Scientist: The design is a nanobody against a CAT RNA binding domain-containing protein from Erysipelotrichaceae, with residues numbered sequentially along each chain.

The target is: MDYFYLKTINNNAICATNEYHHEVIILGKAIGIKCNRSFHSLVDKKLIERVFIADNENRKYIETIIGQIPLYIIQSC

The starting binder is: QVQLQESGGGLVQAGGSLRLSCAVSGITVSSARFYWYRQAPGKQRELVAIIFRDGDPRYADSAKGRFTISRDNTKNTVYLQMDNLKPEDTAVYYCNANYRGTPYWGQGTQVTVSS

The predicted pose of the binder on its target:
Amino acid sequence: MDYFYLKTINNNAICATNEYHHEVIILGKAIGIKCNRSFHSLVDKKLIERVFIADNENRKYIETIIGQIPLYIIQSC
Amino acid sequence: QVQLQESGGGLVQAGGSLRLSCAVSGITVSSARFYWYRQAPGKQRELVAIIFRDGDPRYADSAKGRFTISRDNTKNTVYLQMDNLKPEDTAVYYCNANYRGTPYWGQGTQVTVSS
């Protein structure tokens, strides 16, 4: 599954789309720093640790796990 | 239930302008992220512009300085203003919404730019 960069959330999280245009949140150590942040660039799969469909339930769960991201930043994605 | 309908395409001479509209029903335009894609014959569909839920816009290099994505919450409509059109802008333009992680598509509107 290929993912395309949309927005950086923090050092360890980004917003992206998959090949089927589903919106996802991708977690990975330093992915927000190390990934190519050009418009709609291909996300390096080696940086990916976890992928969540960006529905309301997963956004709340990710806020709890990450603990440092305001919910409005995750919701703006 | 979420439905998108594009309009405003047509034939225009190079250097001209068009405004595309994407009429949205089933959700409010502020509750979703919206995209404009385009696809020319024999080419892959390419992303042109994004408007995030907070209203922040982003553009592909091919669109910067010529195209403007916007929305009108009163009319529940997303727009793509296209200025200084070039023959290479000829394509079918698609409105796409991402609501709660799920994509929704319009049927597309043809834009043809003659030299």
């Amino acid at each position: 599954m290929d993912y395309f960069y949309l927005k950086t959330i923090n050092n360890n999280a980004i917003c992206a789309t998959n090949e089927y245009h589903h919106e996802v949140i991708i977690l990975g150590k330093a992915i927000g720093i190390k990934c190519n942040r050009s418009f709609h660039s291909l996300v390096d799969k080696k940086l990916i640790e976890r992928v969540f469909i960006a529905d309301n339930e997963n956004r709340k769960y990710i806020e709890t796990i990450i603990g440092q991201i305001p919910l409005y930043i995750i919701q703006s994605c | 239930q979420v439905q998108l309908q594009e309009s405003g395409g047509g034939l225009v001479q190079a250097g001209g302008s068009l405004r595309l509209s994407c009429a949205v029903s089933g959700i409010t335009v502020s509750s979703a992220r919206f995209y404009w894609y385009r696809q020319a014959p024999g080419k892959q569909r390419e992303l042109v512009a994004i408007i995030f839920r907070d209203g922040d816009p982003r553009y592909a290099d091919s669109a910067k300085g010529r195209f403007t994505i916007s929305r009108d919450n009163t009319k529940n409509t997303v727009y793509l203003q296209m200025d200084n059109l070039k023959p290479e802008d000829t394509a079918v333009y698609y409105c796409n919404a991402n609501y709660r992680g799920t994509p929704y598509w319009g049927q597309g509107t043809q834009v043809t730019v003659s030299s």

How does it sit?

Colleague: Every structure and binding effect here is computed, not measured. In CDR1, binder R33 forms a salt bridge with target E23. CDR2 meets target L6, K7, F39, Q75 and S76, while CDR3 runs along target H21 to E23. The framework helps too, with Y37 and W105 against target H21, and L47 and A60 against target F39.

Scientist: Binder N98, in CDR3, hydrogen-bonds to the backbone of target H21 and rests against E23. What happens to binding with N98→E?

Colleague: Predicted binding deteriorates sharply, and no reliable pose emerges. Glutamate cannot donate a hydrogen bond as the amide can, and it probably brings negative charge too near target E23.

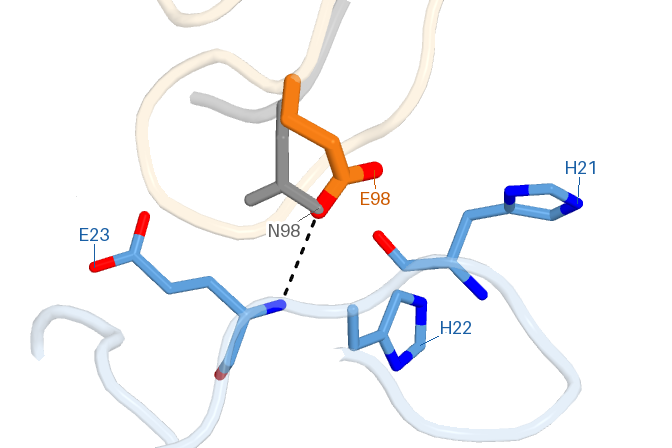
Binder N98→E near target H21, H22 and E23, with the old side chain gray, the new one orange and target residues blue. The close-ups each come from a single predicted structure, whose polar contacts are dashed; the text counts only contacts that most of the models share.

Scientist: Does N98→V, an uncharged replacement at the same site, leave binding unchanged?

Colleague: No, predicted binding goes down, again without a trustworthy pose. Both replacements remove the amide, which suggests its backbone hydrogen bond matters. N98 stays.

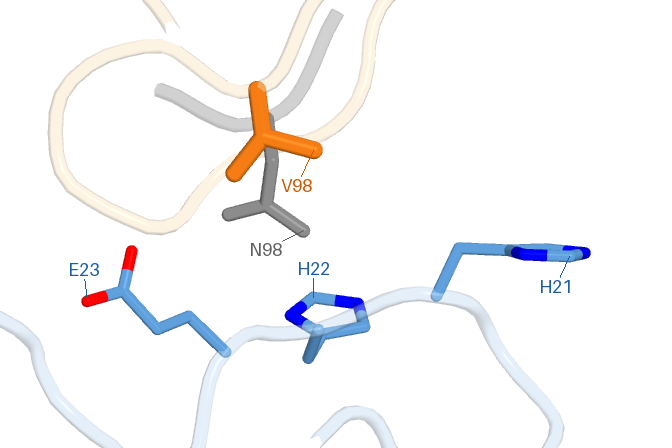
Binder N98→V near target H21, H22 and E23.

Scientist: Binder R100 only grazes target A54, D55 and N56. Suppose I claim R100→N binds better than the parent. Do you agree?

Colleague: I agree, it is predicted to bind far better, and it becomes the parent. Asparagine settles against target D55 and N56 and hydrogen-bonds to the latter's backbone. A short polar side chain seems to fit where the long arginine finds little purchase. Elsewhere, binder D56 gains a salt bridge with target K7, and binder Y35 reaches target T17.

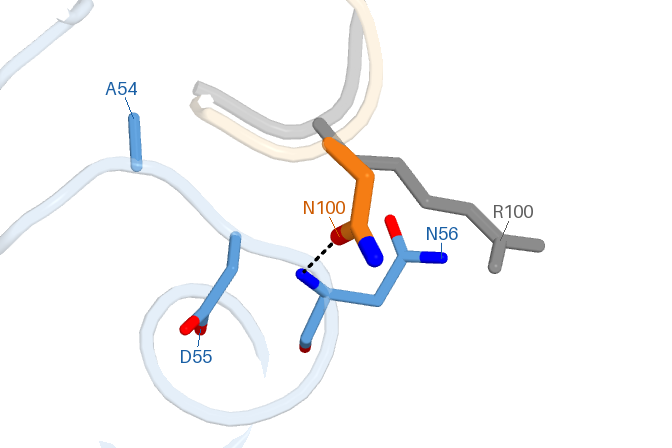
Binder R100→N near target A54, D55 and N56.

Scientist: So Y35, in CDR1, now lies against target L6 and T17. What is the impact of Y35→W/N100→R?

Colleague: Computed binding strength falls steeply. Tryptophan touches target T17 and H21, binder Y37 loses its hold on H21, and arginine again makes only glancing contact. Undoing the asparagine could explain the drop by itself, so tryptophan's share is unclear.

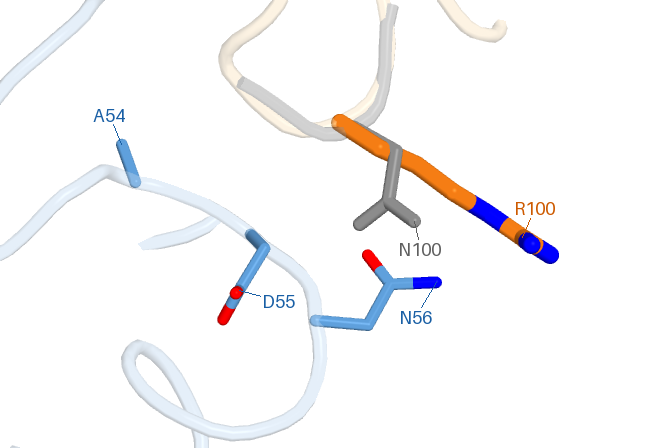
Binder N100→R near target A54, D55 and N56.

Scientist: Binder G101 makes backbone hydrogen bonds with target H22 and A54. What's the verdict on Y35→H/G101→Y?

Colleague: Very unfavourable, with much weaker predicted binding. Histidine hardly reaches target L6. The new tyrosine leans on target E23 and A54, but the glycine's hydrogen bonds are gone. Bulk may prevent a close backbone approach, though the two mutations aren't separated.

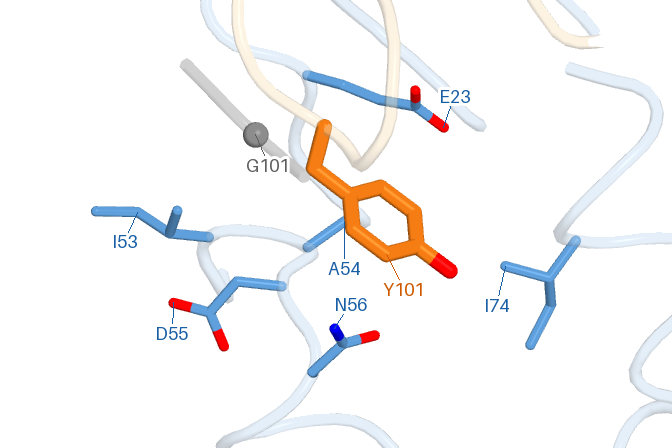
Binder G101→Y near target E23, I53, A54, D55, N56 and I74.

Scientist: If we swap in Y35→R/N100→A, replacing the ring on target L6 and T17 and the amide on target N56, does the binder hold on differently?

Colleague: Yes, it is predicted to lose much of its hold. Arginine hydrogen-bonds to target T17, while alanine keeps only the contact with target D55. The missing bond to target N56 is a plausible cause, but arginine may contribute.

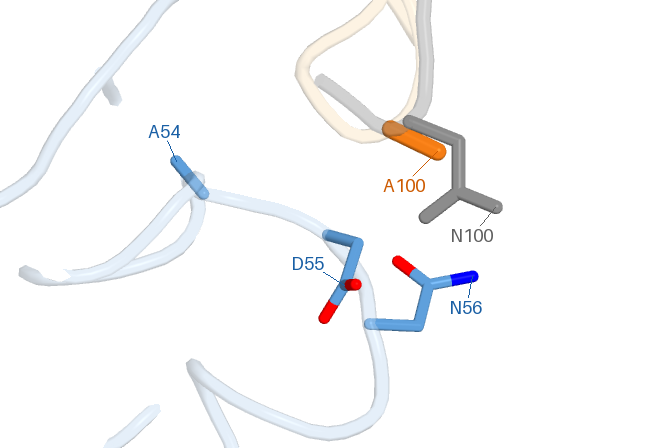
Binder N100→A near target A54, D55 and N56.

Scientist: Binder P103 sits against target H21 and H22. What happens with P103→E?

Colleague: Binding probably deteriorates badly, and the prediction yields no dependable pose. An acid may be unwelcome along the stretch carrying target E23, but there are no contacts to check that against.

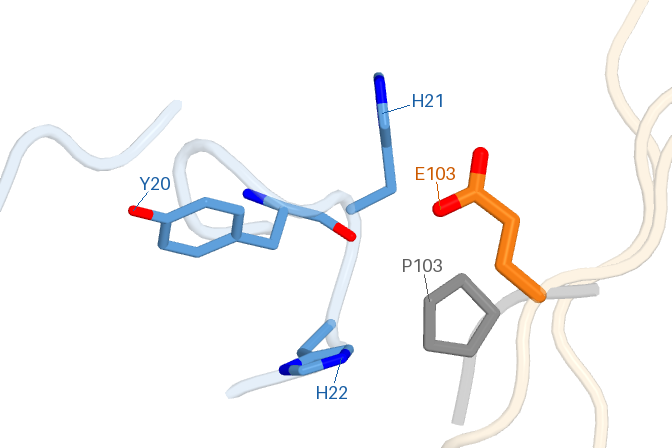
Binder P103→E near target Y20, H21 and H22.

Scientist: Binder Y59, in CDR2, just brushes target F39. Does Y59→D leave binding unchanged?

Colleague: No, predicted binding goes down. Aspartate brushes F39 just as lightly, so the contacts don't explain the loss.

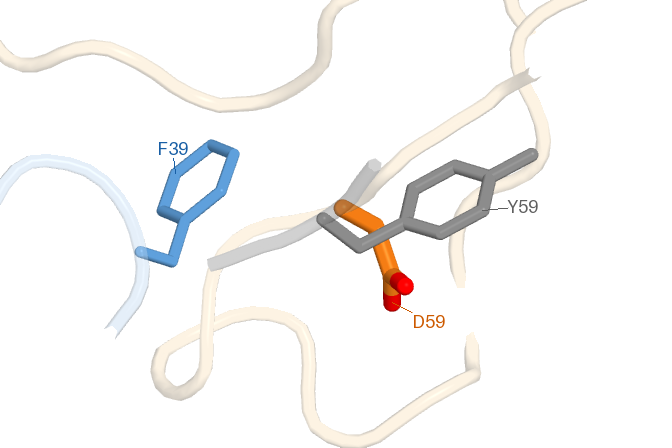
Binder Y59→D near target F39.

Scientist: Binder R58 rests on target F39, with its positive charge near target K7. Say I claim R58→D beats the parent.

Colleague: I disagree; it is predicted to be about equal, so the parent stays. Aspartate still touches F39 and removes the like-charge pairing, which suggests that charge matters little here.

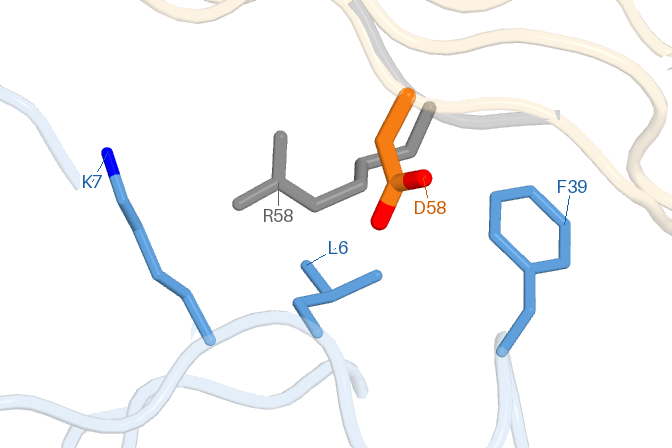
Binder R58→D near target L6, K7 and F39.

Scientist: Back to the proline on target H21 and H22. What is the impact of P103→S?

Colleague: Computed binding strength is essentially unaffected, and we keep proline. Serine hydrogen-bonds to the backbone of target H21, while other contacts reshuffle and binder D54 loses its salt bridge with target K7. Gains and losses may cancel, so the ring seems replaceable.

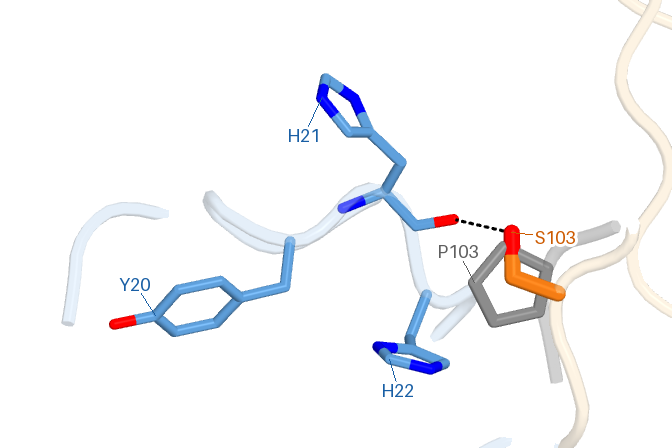
Binder P103→S near target Y20, H21 and H22.

Scientist: What's the verdict on G101→M/P103→I, changing both the backbone-bonded glycine and that proline?

Colleague: Unfavourable, with weaker predicted binding. Isoleucine preserves the contacts with target H21 and H22, but methionine finds no lasting partner, and binder R33 loses its salt bridge with target E23. Losing glycine is the likelier culprit, though it isn't isolated.

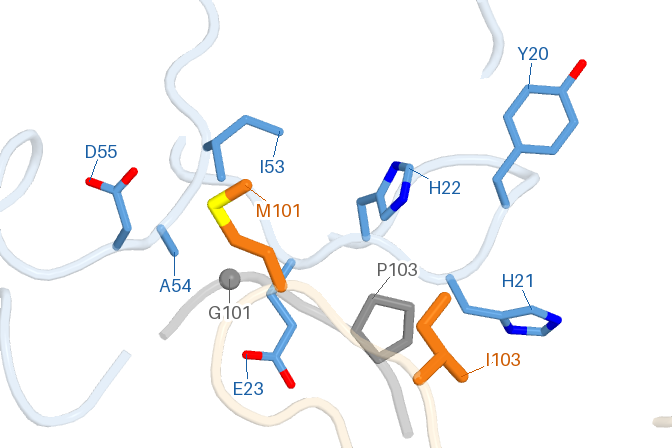
Binder G101→M/P103→I near target Y20 to E23 and I53 to D55.

Scientist: Binder Y35 touches target L6 and T17, and binder D56 pairs with target K7. With Y35→S/D56→N, does it hold on differently?

Colleague: Yes, it is predicted to hold on better, and this becomes the parent. Neither new residue keeps a consistent target contact, so the contacts don't account for the gain. A smaller residue at 35 might ease crowding, but either mutation could be responsible.

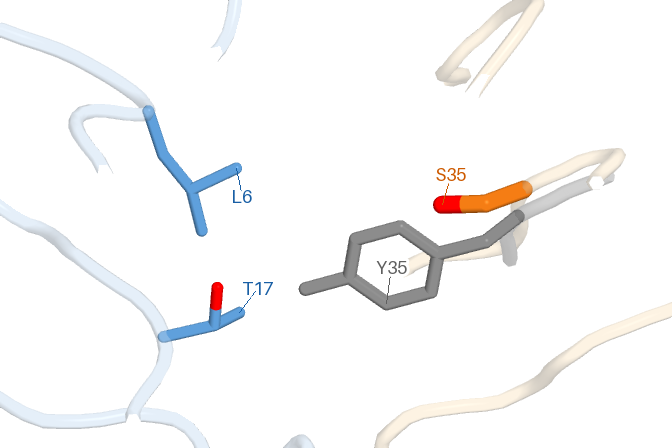
Binder Y35→S near target L6 and T17.

Scientist: S35 now has no regular partner, and R58 still lies on target F39. What happens with S35→Y/R58→D?

Colleague: Binding probably deteriorates. Tyrosine regains target L6 and T17 and aspartate keeps F39, but binder F52 loses target C77, and binder R53 loses a backbone bond with target S76. Since R58→D alone is neutral in the earlier parent, suspicion falls on tyrosine, which may hinder CDR2 from seating on the target's C-terminus.

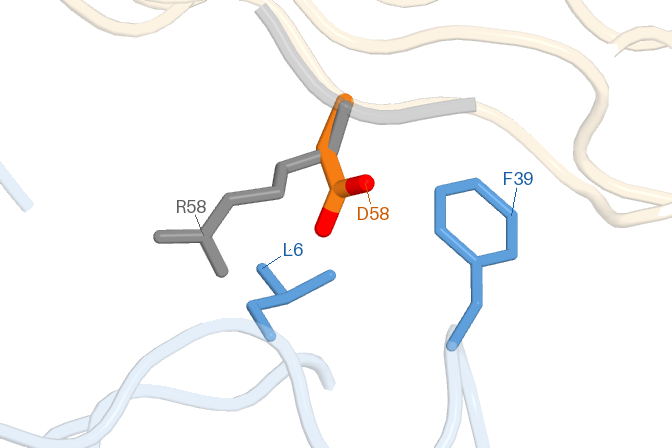
Binder R58→D near target L6 and F39.

Scientist: Binder F52 contacts target L6, K7 and C77, while R58 contacts F39. Does F52→L/R58→T leave binding unchanged?

Colleague: No, predicted binding goes up, giving a new parent. Leucine keeps target K7 and C77, and threonine keeps F39. Binder R33 gains a hydrogen bond to the backbone of target C77, and binder D54 a backbone bond with target S76. Smaller side chains may allow a closer fit, though neither earns the credit alone.

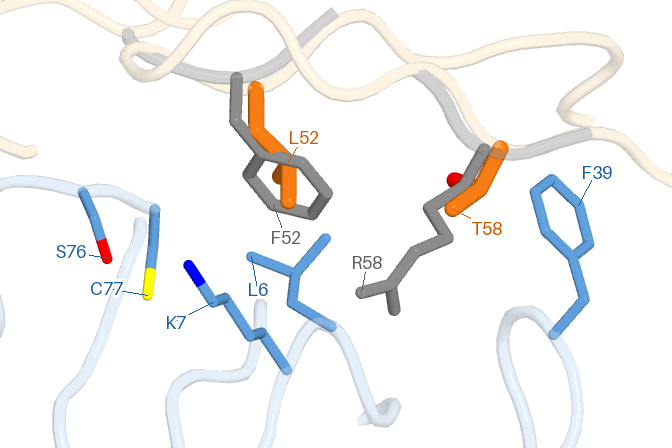
Binder F52→L/R58→T near target L6, K7, F39, S76 and C77.

Scientist: N100 holds target D55 and N56, and P103 touches target H21 and H22. Would you agree that N100→Y/P103→S binds better?

Colleague: I disagree; it is predicted to bind far worse, with no credible pose. Serine is tolerated alone in an earlier parent, so replacing the small amide with a bulky ring is the likelier problem.

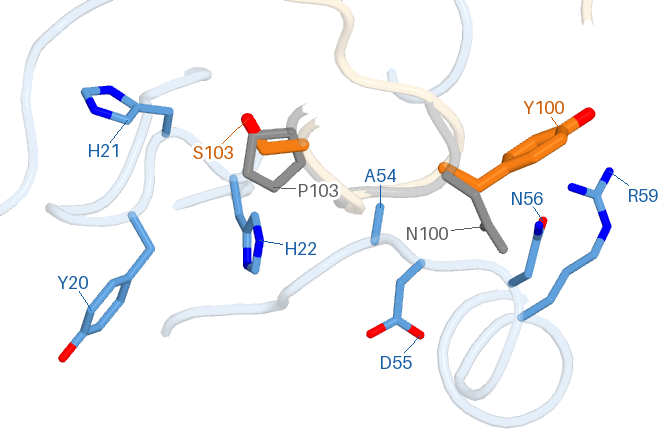
Binder N100→Y/P103→S near target Y20 to H22, A54 to N56 and R59.

Scientist: Binder R53 hydrogen-bonds to the backbones of target Q75 and S76 and touches C77, though it lies near the positive target R59. What is the impact of R53→H?

Colleague: Computed binding strength drops heavily. Histidine keeps the Q75 bond and touches S76, but the backbone bonds from binder positions 53 and 54 to S76 disappear, as does R33's bond to C77. Arginine seems to support this network, outweighing any repulsion.

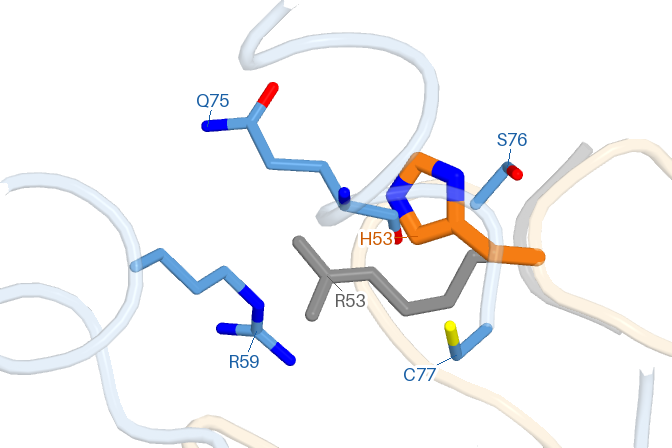
Binder R53→H near target R59, Q75, S76 and C77.

Scientist: Which design comes out best overall?

Colleague: The one carrying Y35→S/F52→L/D56→N/R58→T/R100→N. It is predicted to bind far better than the start, with a confidently modelled interface.

Its sequence is: QVQLQESGGGLVQAGGSLRLSCAVSGITVSSARFSWYRQAPGKQRELVAIILRDGNPTYADSAKGRFTISRDNTKNTVYLQMDNLKPEDTAVYYCNANYNGTPYWGQGTQVTVSS

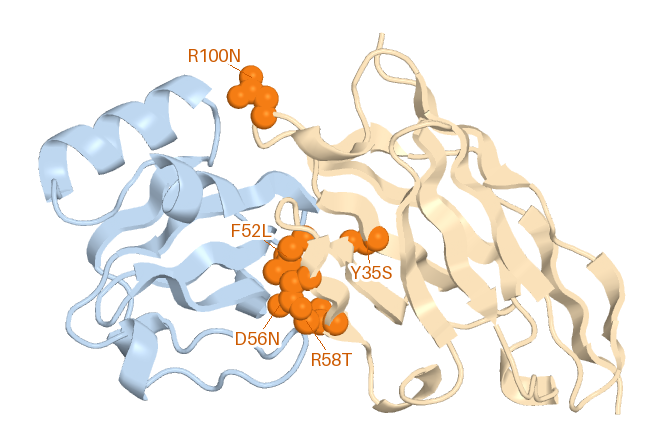
The final complex, with the target pale blue, the binder pale orange and side chains that differ from the start as orange spheres.

Scientist: What does this target want from a binder?

Colleague: The predictions favor hydrogen bonds to its backbone. In CDR3, that means asparagine at 98 for target H21, asparagine at 100 for target N56, and probably glycine at 101 for a close approach to target E23 and A54. Binder R33, R53 and D54 secure the target's C-terminus, with R33 and D54 also forming salt bridges to target E23 and K7. Binder Y37, P103 and W105 surround target H21, while L47, I50, T58 and A60 cover target F39.

Smaller side chains at 35, 52 and 58 are favored, though only as parts of paired mutations, and 103 accepts proline or serine. The predictions argue against acids at 59, 98 and 103, histidine at 53, valine at 98, and probably bulk at 100 or 101.